# Substitutions in a minibinder against acetoacetyl-CoA synthetase

The target was acetoacetyl-CoA synthetase from Araneoidea.

Target sequence: MNGWIFAVDQLPEVRDCLCVSQYNKDLDERAVLFVKIREGHSFSIQLLNKIRETIAKELTIEHIPDVILETKDIPYNMNGKKMEIIVKKIINKIPHTTEAVINLESLDYYYNVPELQLPF

Starting binder: MTLEEAEKELEKIYIRYLIEQLIEIMKSGGDNFIDKLAVKIDILIRLYRRARRKLIRKFRREQQ

In silico complex, binder last:
């Protein structure tokens, strides 16, 4: 299902990425891709297009997430696993716990994401 | 409400948000103001286009 996530992770500008679903009032779903950028690189238009082209090669143009955002950090557990469920709960305003997250400060980047407050 | 009215309301919400983000970028300062603006505009245009397509599809289904 997420073969393109591995391809995006291999981009030299990308440190890591995380894709989760957001739901609107009608329970329509959209994919939100968060990208952590490596030092010495920036989240530019050129990089955005490169990410989109990478996803289009792996799947189709229709699978390109309309929401691709920079994040400064991604939450992990002690085993280095990305805590996708917690990020998903945060962006959908669902109650969550934080006990498993080793880098708690990373969660702060997900509570108030302005682009995700727009109606879709 | 008509489709045209709903489209205009959606546009107003997105334009207000864009203006707010432009102000935020100007307040933060820094060297890459134009690059940050270009990224924000690109993201918002794509978000708006998808939201608009969904709105149009919703109105067409409800008229059947």
């Amino acid at each position: 299902m997420n073969g393109w996530i591995f391809a995006v992770d291999q981009l030299p500008e990308v440190r890591d990425c995380l894709c989760v679903s957001q739901y609107n009032k009608d329970l329509d779903e959209r994919a939100v891709l968060f990208v952590k950028i490596r030092e010495g690189h920036s989240f530019s238009i050129q990089l955005l297009n490169k990410i989109r082209e990478t996803i289009a090669k792996e799947l189709t143009i229709e699978h390109i997430p309309d929401v691709i955002l920079e994040t400064k950090d991604i939450p992990y557990n002690m085993n280095g696993k990305k805590m996708e469920i917690i990020v998903k709960k945060i962006i959908n305003k669902i109650p969550h716990t934080t006990e498993a997250v080793i880098n708690l400060e990373s969660l702060d980047y997900y509570y108030n994401v302005p682009e995700l407050q727009l109606p879709f | 409400m008509t489709l045209e009215e709903a489209e205009k309301e959606l546009e107003k919400i997105y334009i207000r948000y864009l203006i707010e983000q432009l102000i935020e970028i100007m307040k933060s300062g820094g060297d890459n103001f134009i690059d940050k603006l270009a990224v924000k505009i690109d993201i918002l245009i794509r978000l708006y286009r998808r939201a608009r397509r969904k709105l149009i599809r919703k109105f067409r289904r409800e008229q059947q």

Nothing here was measured: all structures and outcomes are computed predictions.

1. Together, p.Ile13Phe, p.Ile43Met and p.Lys54Trp in the binder were expected to lower affinity relative to the starting design, the first reference. Phe13 kept the contact with target Pro119, while Met43 traded target Leu69 for Leu48, Val67 and Ile68. Trp54 added packing and hydrogen-bonded to target Asp26 and Asp28, but binder Tyr14 stopped packing against Pro119. No single substitution could be blamed.

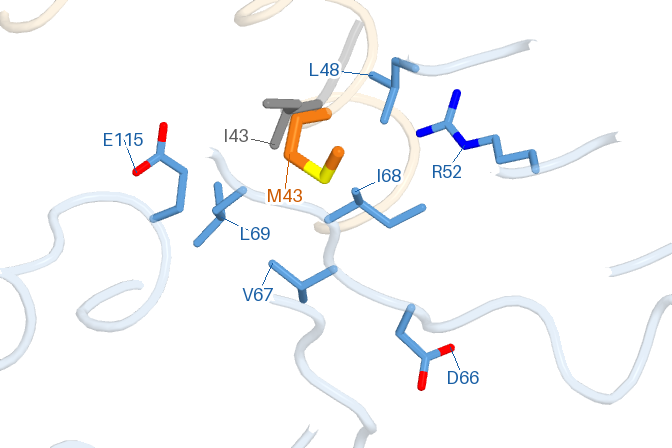
Binder p.Ile43Met, with the old side chain in gray, the new one in orange, and target residues including Leu48, Val67, Ile68 and Leu69 in blue. Each close-up shows one of several predicted models, with close polar atoms joined by dashes; the discussion ignores those that don't recur across predictions.

2. Predicted affinity for the p.Asp35Asn variant stayed about the same. Asp35, in the binder's second helix, had no lasting contact, whereas asparagine hydrogen-bonded to the backbone of target Phe43 and rested against Ser44. These additions brought no clear benefit, and the substitution was not kept.

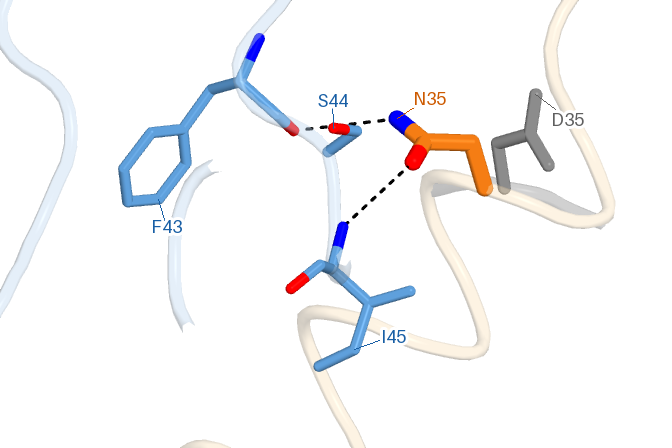
Binder p.Asp35Asn beside target Phe43, Ser44 and Ile45.

3. With p.Lys40Asn, the modelled interaction was essentially undisturbed. The shorter, neutral side chain gave up a salt bridge to target Glu115 and found no replacement. The bridge therefore seemed to contribute little, as is common for charge pairs that compete with water. The reference stayed unchanged.

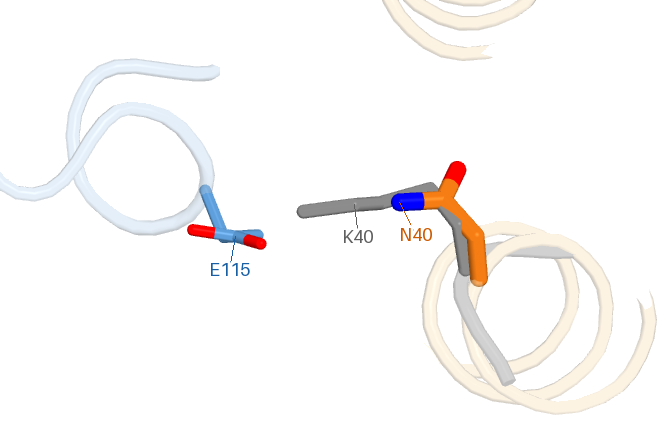
Binder p.Lys40Asn and target Glu115.

4. For the variant combining p.Ile43Lys, p.Arg46Trp and p.Ala51Trp, the interface was predicted to bind far worse. The original second-helix residues had lain against target Leu69, Arg52 and Phe120, respectively. The variant could not be placed reliably, so its contacts were unknown. A charge in a hydrophobic patch and crowding by the tryptophans were both plausible causes.

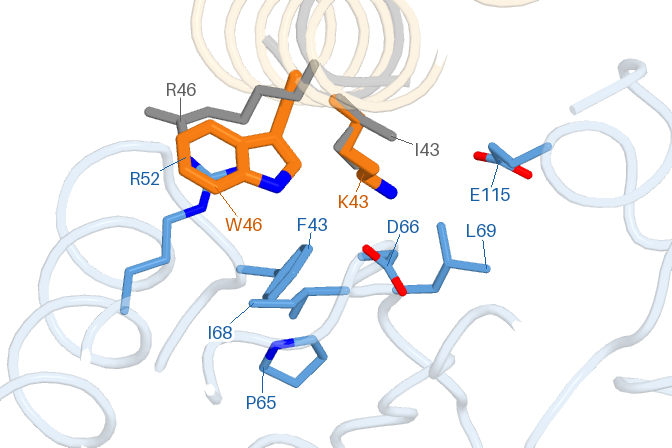
Binder p.Ile43Lys and p.Arg46Trp, with target residues including Arg52, Asp66 and Leu69.

5. On its own, p.Val39Met in the binder was expected to lower affinity for the target. Valine in the second helix sat against target Phe43, Ser44 and Ile45, and methionine kept those neighbours while also reaching Leu48. The contacts did not explain the loss, though a compact, branched side chain may fit here better than a long, flexible one.

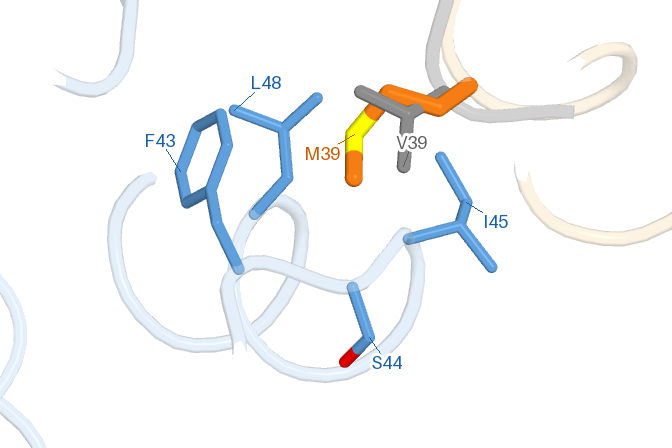
Binder p.Val39Met with target Phe43, Ser44, Ile45 and Leu48.

6. Predicted affinity for the variant carrying p.Tyr17Arg, p.Lys40Asn and p.Arg46Trp fell sharply, and no dependable complex emerged. In the reference, first-helix Tyr17 covered target Pro114, Glu115 and Leu118. Because p.Lys40Asn had been harmless alone, suspicion fell on the new charge at binder position 17, the bulky ring at 46, or the combination.

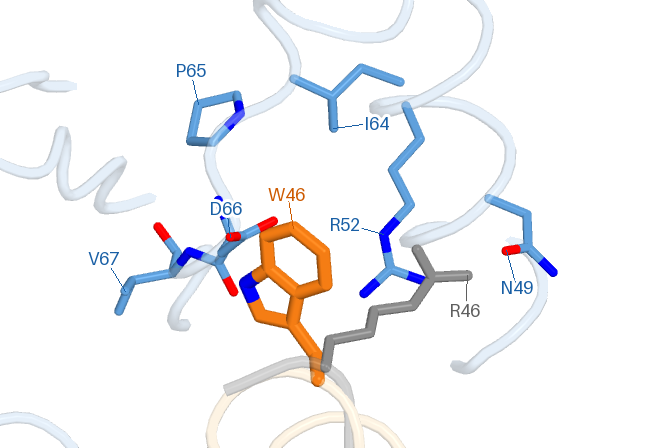
Binder p.Arg46Trp, overlaid on the reference pose, near target Asn49, Arg52 and Asp66.

7. With p.Gln21Trp, p.Leu47Lys and p.Arg50His, the modelled interaction was severely undermined. Binder Gln21 had only grazed target Pro114, but Leu47 had packed against target Val67 and Glu115, and Arg50 had paired with target Asp66. The variant's position was too uncertain to read contacts from. One possible cost was burying a charged lysine where leucine had been.

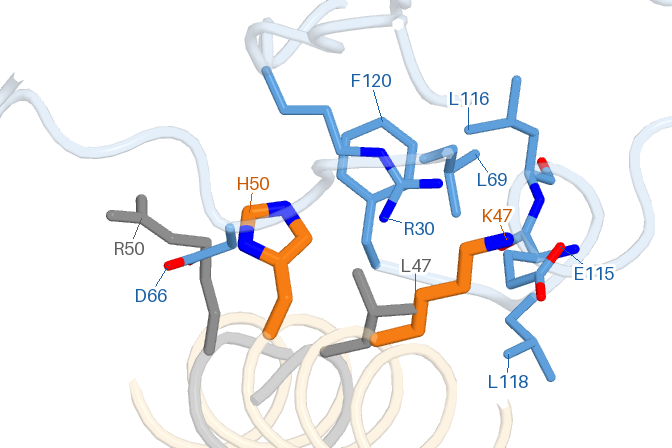
Binder p.Leu47Lys and p.Arg50His, superimposed on the reference pose, near target Asp66, Glu115 and Leu118.

8. For the p.Leu44Gln variant, the interface was predicted to bind much as before. Both side chains merely brushed target Leu118, and neighbouring binder Ile43 picked up a contact with target Leu48. Position 44 appeared peripheral enough to accept a polar residue, but leucine remained in the reference.

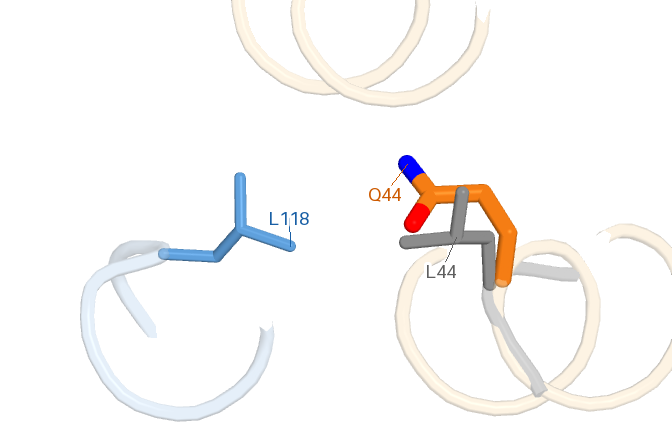
Binder p.Leu44Gln next to target Leu118.

9. Introducing p.Tyr17Pro in the binder was expected to leave affinity roughly intact. Proline still touched target Leu118 but lost Pro114 and Glu115, including the hydrogen bond. Other packing on target Pro119 and Phe120 thinned, while binder Lys54 gained a salt bridge to target Asp28. The contacts did not readily explain this tolerance, especially as proline tends to disrupt helices. Tyrosine was retained.

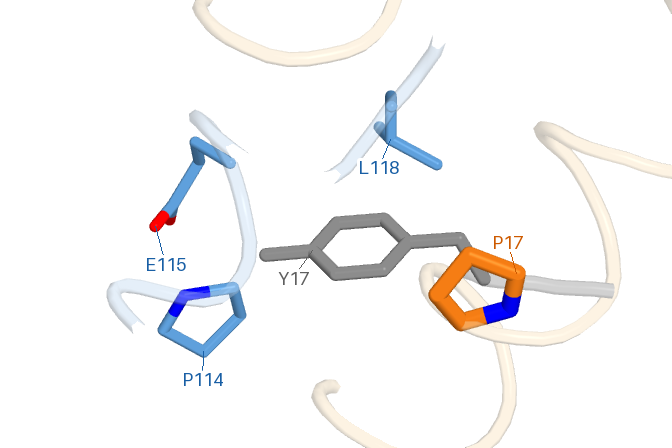
Binder p.Tyr17Pro with target Pro114, Glu115 and Leu118.

10. Predicted affinity for the p.Leu47Met variant went up. From the middle of the second helix, methionine preserved leucine's contacts with target Val67 and Glu115 and extended to Leu118. Its longer, unbranched side chain probably filled this space more completely while staying nonpolar. This variant became the reference.

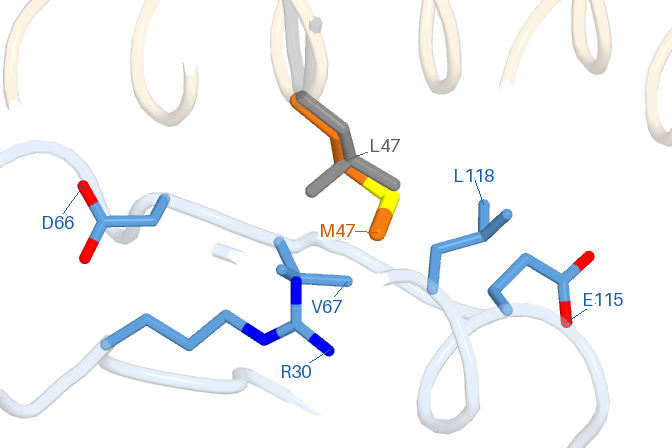
Binder p.Leu47Met among target residues including Val67, Glu115 and Leu118.

11. When p.Ile43Trp, p.Arg50Val and p.Ala51Trp were added, the computed interaction was badly weakened. In the new reference, binder Ile43 met target Leu48 and Leu69, Arg50 engaged target Asp66 and the Ile64 backbone, and Ala51 touched target Phe120. No trustworthy arrangement was found for the variant, perhaps because the tryptophans were too large to let the helix settle.

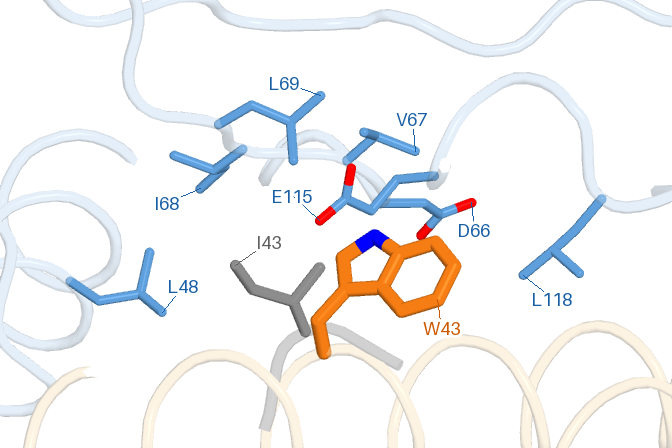
Binder p.Ile43Trp, with target residues including Leu48, Val67 and Leu69.

12. For the variant with p.Leu10Lys, p.Ala38Gln and p.Ala51Ile, the interface was predicted to bind much more weakly. The replaced residues had made nonpolar contacts with target Pro119, Ile45 and Phe120, respectively, and the new contacts could not be established. Enlarging binder Ala51 again coincided with a large loss, suggesting limited room, although the added charge or polarity could also have been responsible.

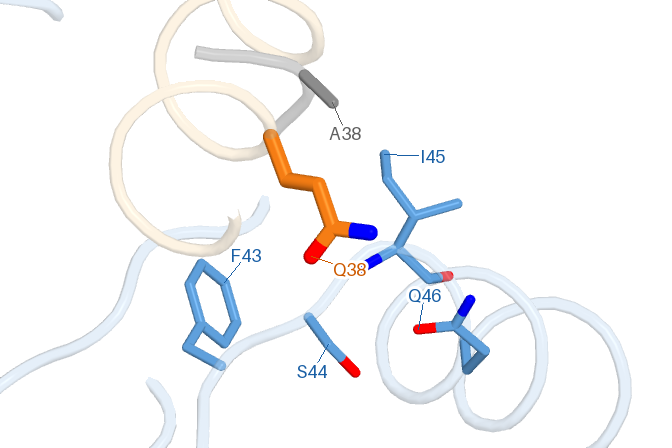
Binder p.Ala38Gln, placed on the reference pose, beside target Phe43, Ser44, Ile45 and Gln46.

13. Combining p.Ala38Val, p.Ile43Met and p.Arg46Leu in the binder was expected to lower affinity. Val38 stayed against target Ile45, while Leu46 largely withdrew from target Arg52, removing both packing and a close pair of positive charges. As in variant 1, Met43 left target Leu69 for Val67 and Ile68. That repetition hinted that isoleucine fitted better, though the substitution was not isolated.

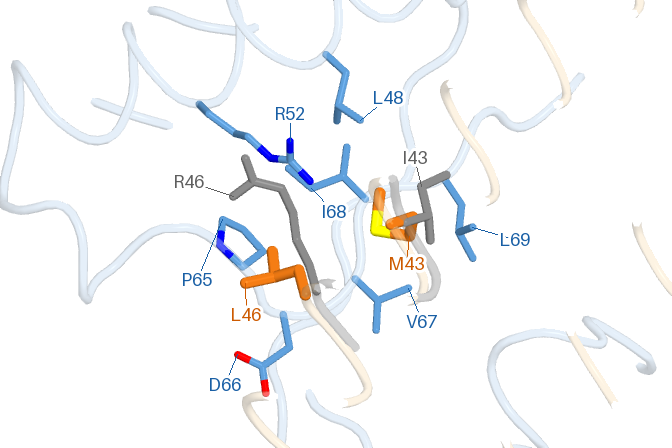
Binder p.Ile43Met and p.Arg46Leu near target Arg52, Val67, Ile68 and Leu69.

14. Predicted affinity for the variant with p.Arg46Asn, p.Arg50Ala and p.Lys54Arg rose. Neutral Asn46 only skimmed target Arg52, presumably relieving charge repulsion. Ala50 still touched target Asp66 but surrendered the salt bridge and the hydrogen bond to the Ile64 backbone. Arg54 took over the pairing with Asp66, kept lysine's hydrogen bond to the target Glu29 backbone, and leaned on target Asp28 and Phe120. Elsewhere, binder Ile43 gained target Phe43, and binder Tyr14 lost its packing against target Pro119. The credit could not be divided, and all three substitutions joined Met47 in the new reference.

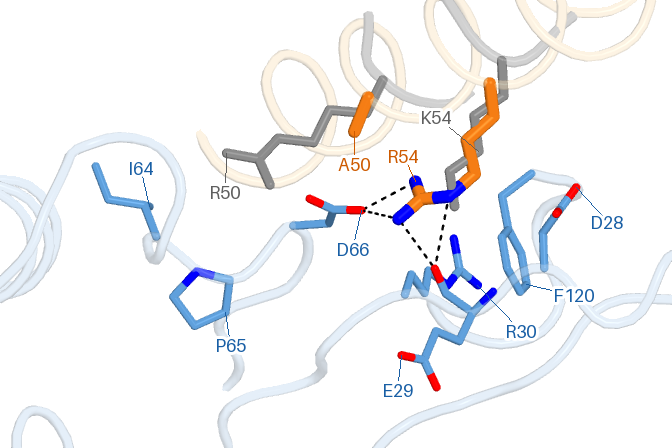
Binder p.Lys54Arg and p.Arg50Ala near target Asp28, Glu29, Asp66 and Phe120.

15. After p.Arg54His, the modelled interaction was largely undisturbed. Histidine held on to the target Glu29 backbone and Phe120 but lost Asp28 and the bridge to Asp66. Binder Arg53 paired with Asp66 instead, which may have compensated. Arg54 stayed in the reference.

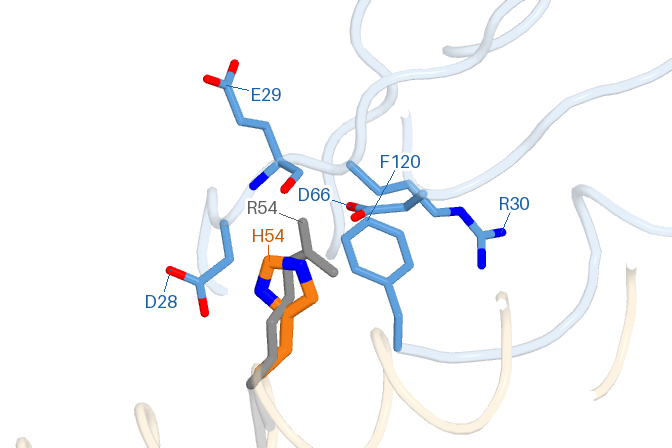
Binder p.Arg54His with target Asp28, Glu29, Arg30, Asp66 and Phe120.

16. For the variant bearing p.Tyr14Trp, p.Lys40Asn and p.Asp42Glu, the interface was predicted to bind far worse. Trp14 reproduced tyrosine's contacts with target Leu118 and the Pro119 backbone. Asn40 lost the salt bridge to target Glu115, and Glu42 lay against target Ile45 and Leu48 without aspartate's bridge to Arg52. Binder Met47 also slipped off target Leu118. These losses may have compounded, but none was singled out.

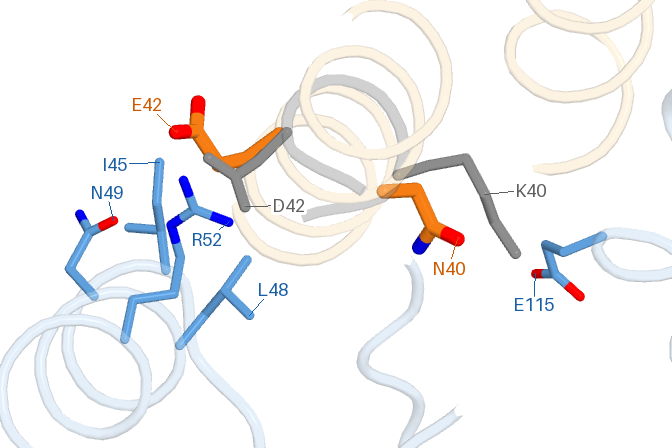
Binder p.Asp42Glu and p.Lys40Asn near target Ile45, Leu48, Arg52 and Glu115.

17. Near the binder's C-terminus, p.Lys58Arg was expected to leave affinity about where it was. Arginine maintained the salt bridge to target Asp26, packed against it and added a bridge to Asp28. Either positive side chain seemed adequate for this acidic loop, and lysine was kept.

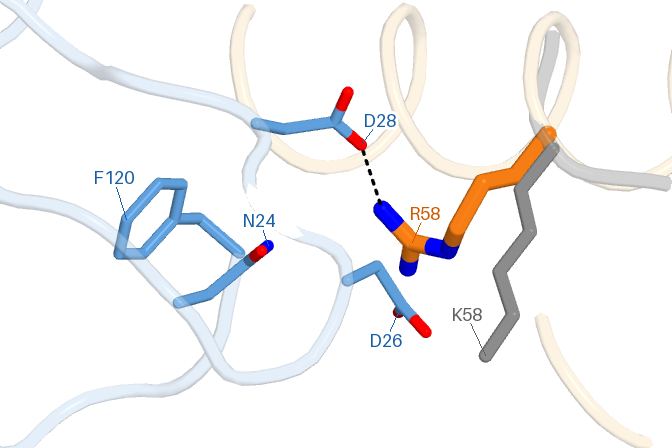
Binder p.Lys58Arg with target Asn24, Asp26, Asp28 and Phe120.

18. Predicted affinity for the variant with p.Tyr17Phe, p.Asp42Tyr and p.Asn46Gln hardly moved. Phe17 kept the ring's packing but not its hydrogen bond to target Glu115. Tyr42 exchanged the salt bridge to target Arg52 for broader packing along that helix and a hydrogen bond to Asn49. Binder Gln46 hydrogen-bonded to Arg52, while binder Leu10 lost target Pro119. Gains and losses apparently balanced, and the reference stood.

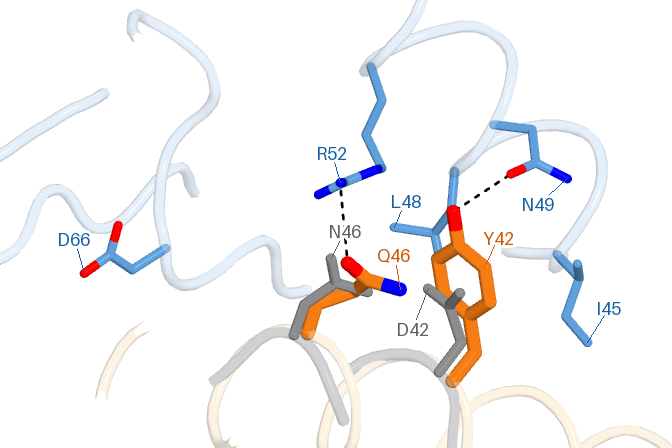
Binder p.Asp42Tyr and p.Asn46Gln near target Ile45, Leu48, Asn49 and Arg52.

19. With p.Ser28Glu, p.Asp42Ser and p.Asn46Glu, the computed interaction was about as strong as before. Binder position 28 made no stable contact in either form, and Glu46 stayed at the fringe of target Arg52 and Asp66. Ser42 lost target Ile45 and replaced the Arg52 salt bridge with hydrogen bonding, which may have sufficed. Binder Ile43 also lost target Phe43. These substitutions were not adopted.

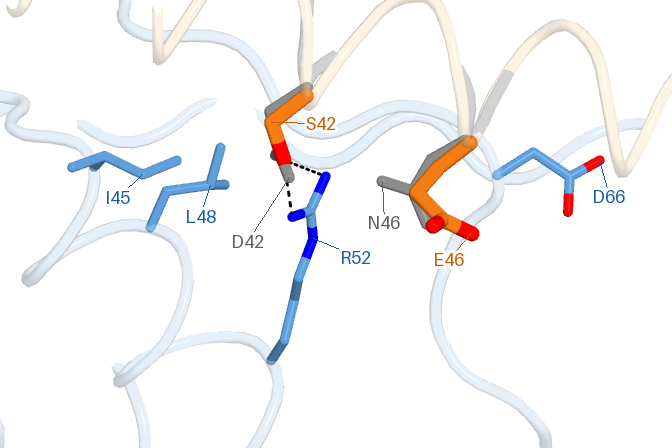
Binder p.Asp42Ser and p.Asn46Glu with target Ile45, Leu48, Arg52 and Asp66.

The best design overall was variant 14, which carried p.Arg46Asn, p.Leu47Met, p.Arg50Ala and p.Lys54Arg. Its interface was modelled with confidence, and it was predicted to bind far better than the starting design.

Final binder: MTLEEAEKELEKIYIRYLIEQLIEIMKSGGDNFIDKLAVKIDILINMYRAARRRLIRKFRREQQ

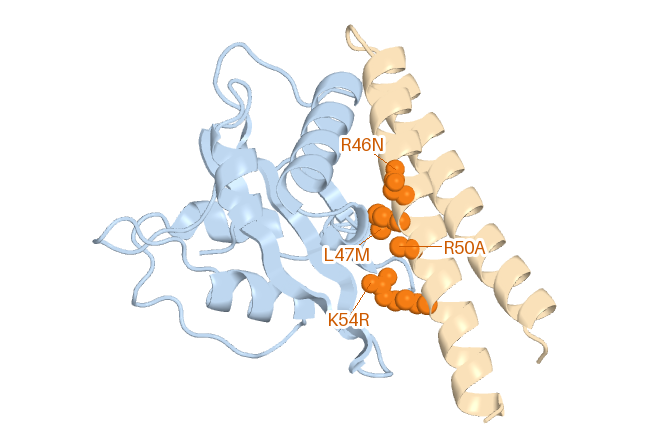
The final complex, with the target in pale blue, the binder in pale orange and the side chains changed from the start as orange spheres.

For this target, the predictions favored a closely fitted nonpolar face on the binder's second helix: Val39 against target Phe43, Ser44 and Ile45, Ile43 against target Phe43 and Leu69, Met47 spanning target Val67 and Leu118, and a small Ala51 against target Phe120. Methionine at 47 was the only substitution shown to help on its own. On the first helix, binder Leu10, Ile13, Tyr14 and Tyr17 covered the target stretch from Pro114 to Pro119, although Tyr17 was replaceable.

Around that core, the predictions favored the combination of a neutral binder residue at 46 near target Arg52, a small one at 50, and arginine at 54 reaching target Asp66. Either lysine or arginine at binder position 58 suited target Asp26. Aspartate at binder position 42 paired with target Arg52, and variants with tyrosine or serine there, which also kept contact with Arg52, held level.

The predictions disfavored methionine at binder position 39. They also disfavored combinations that replaced Ile43, enlarged Ala51, put tryptophan at 46, or placed lysine at the nonpolar positions 10, 43 or 47, as well as the joint change at 14, 40 and 42, though individual blame remained uncertain. Extra contacts alone were a poor guide, and the size, shape and charge of each side chain appeared to matter more.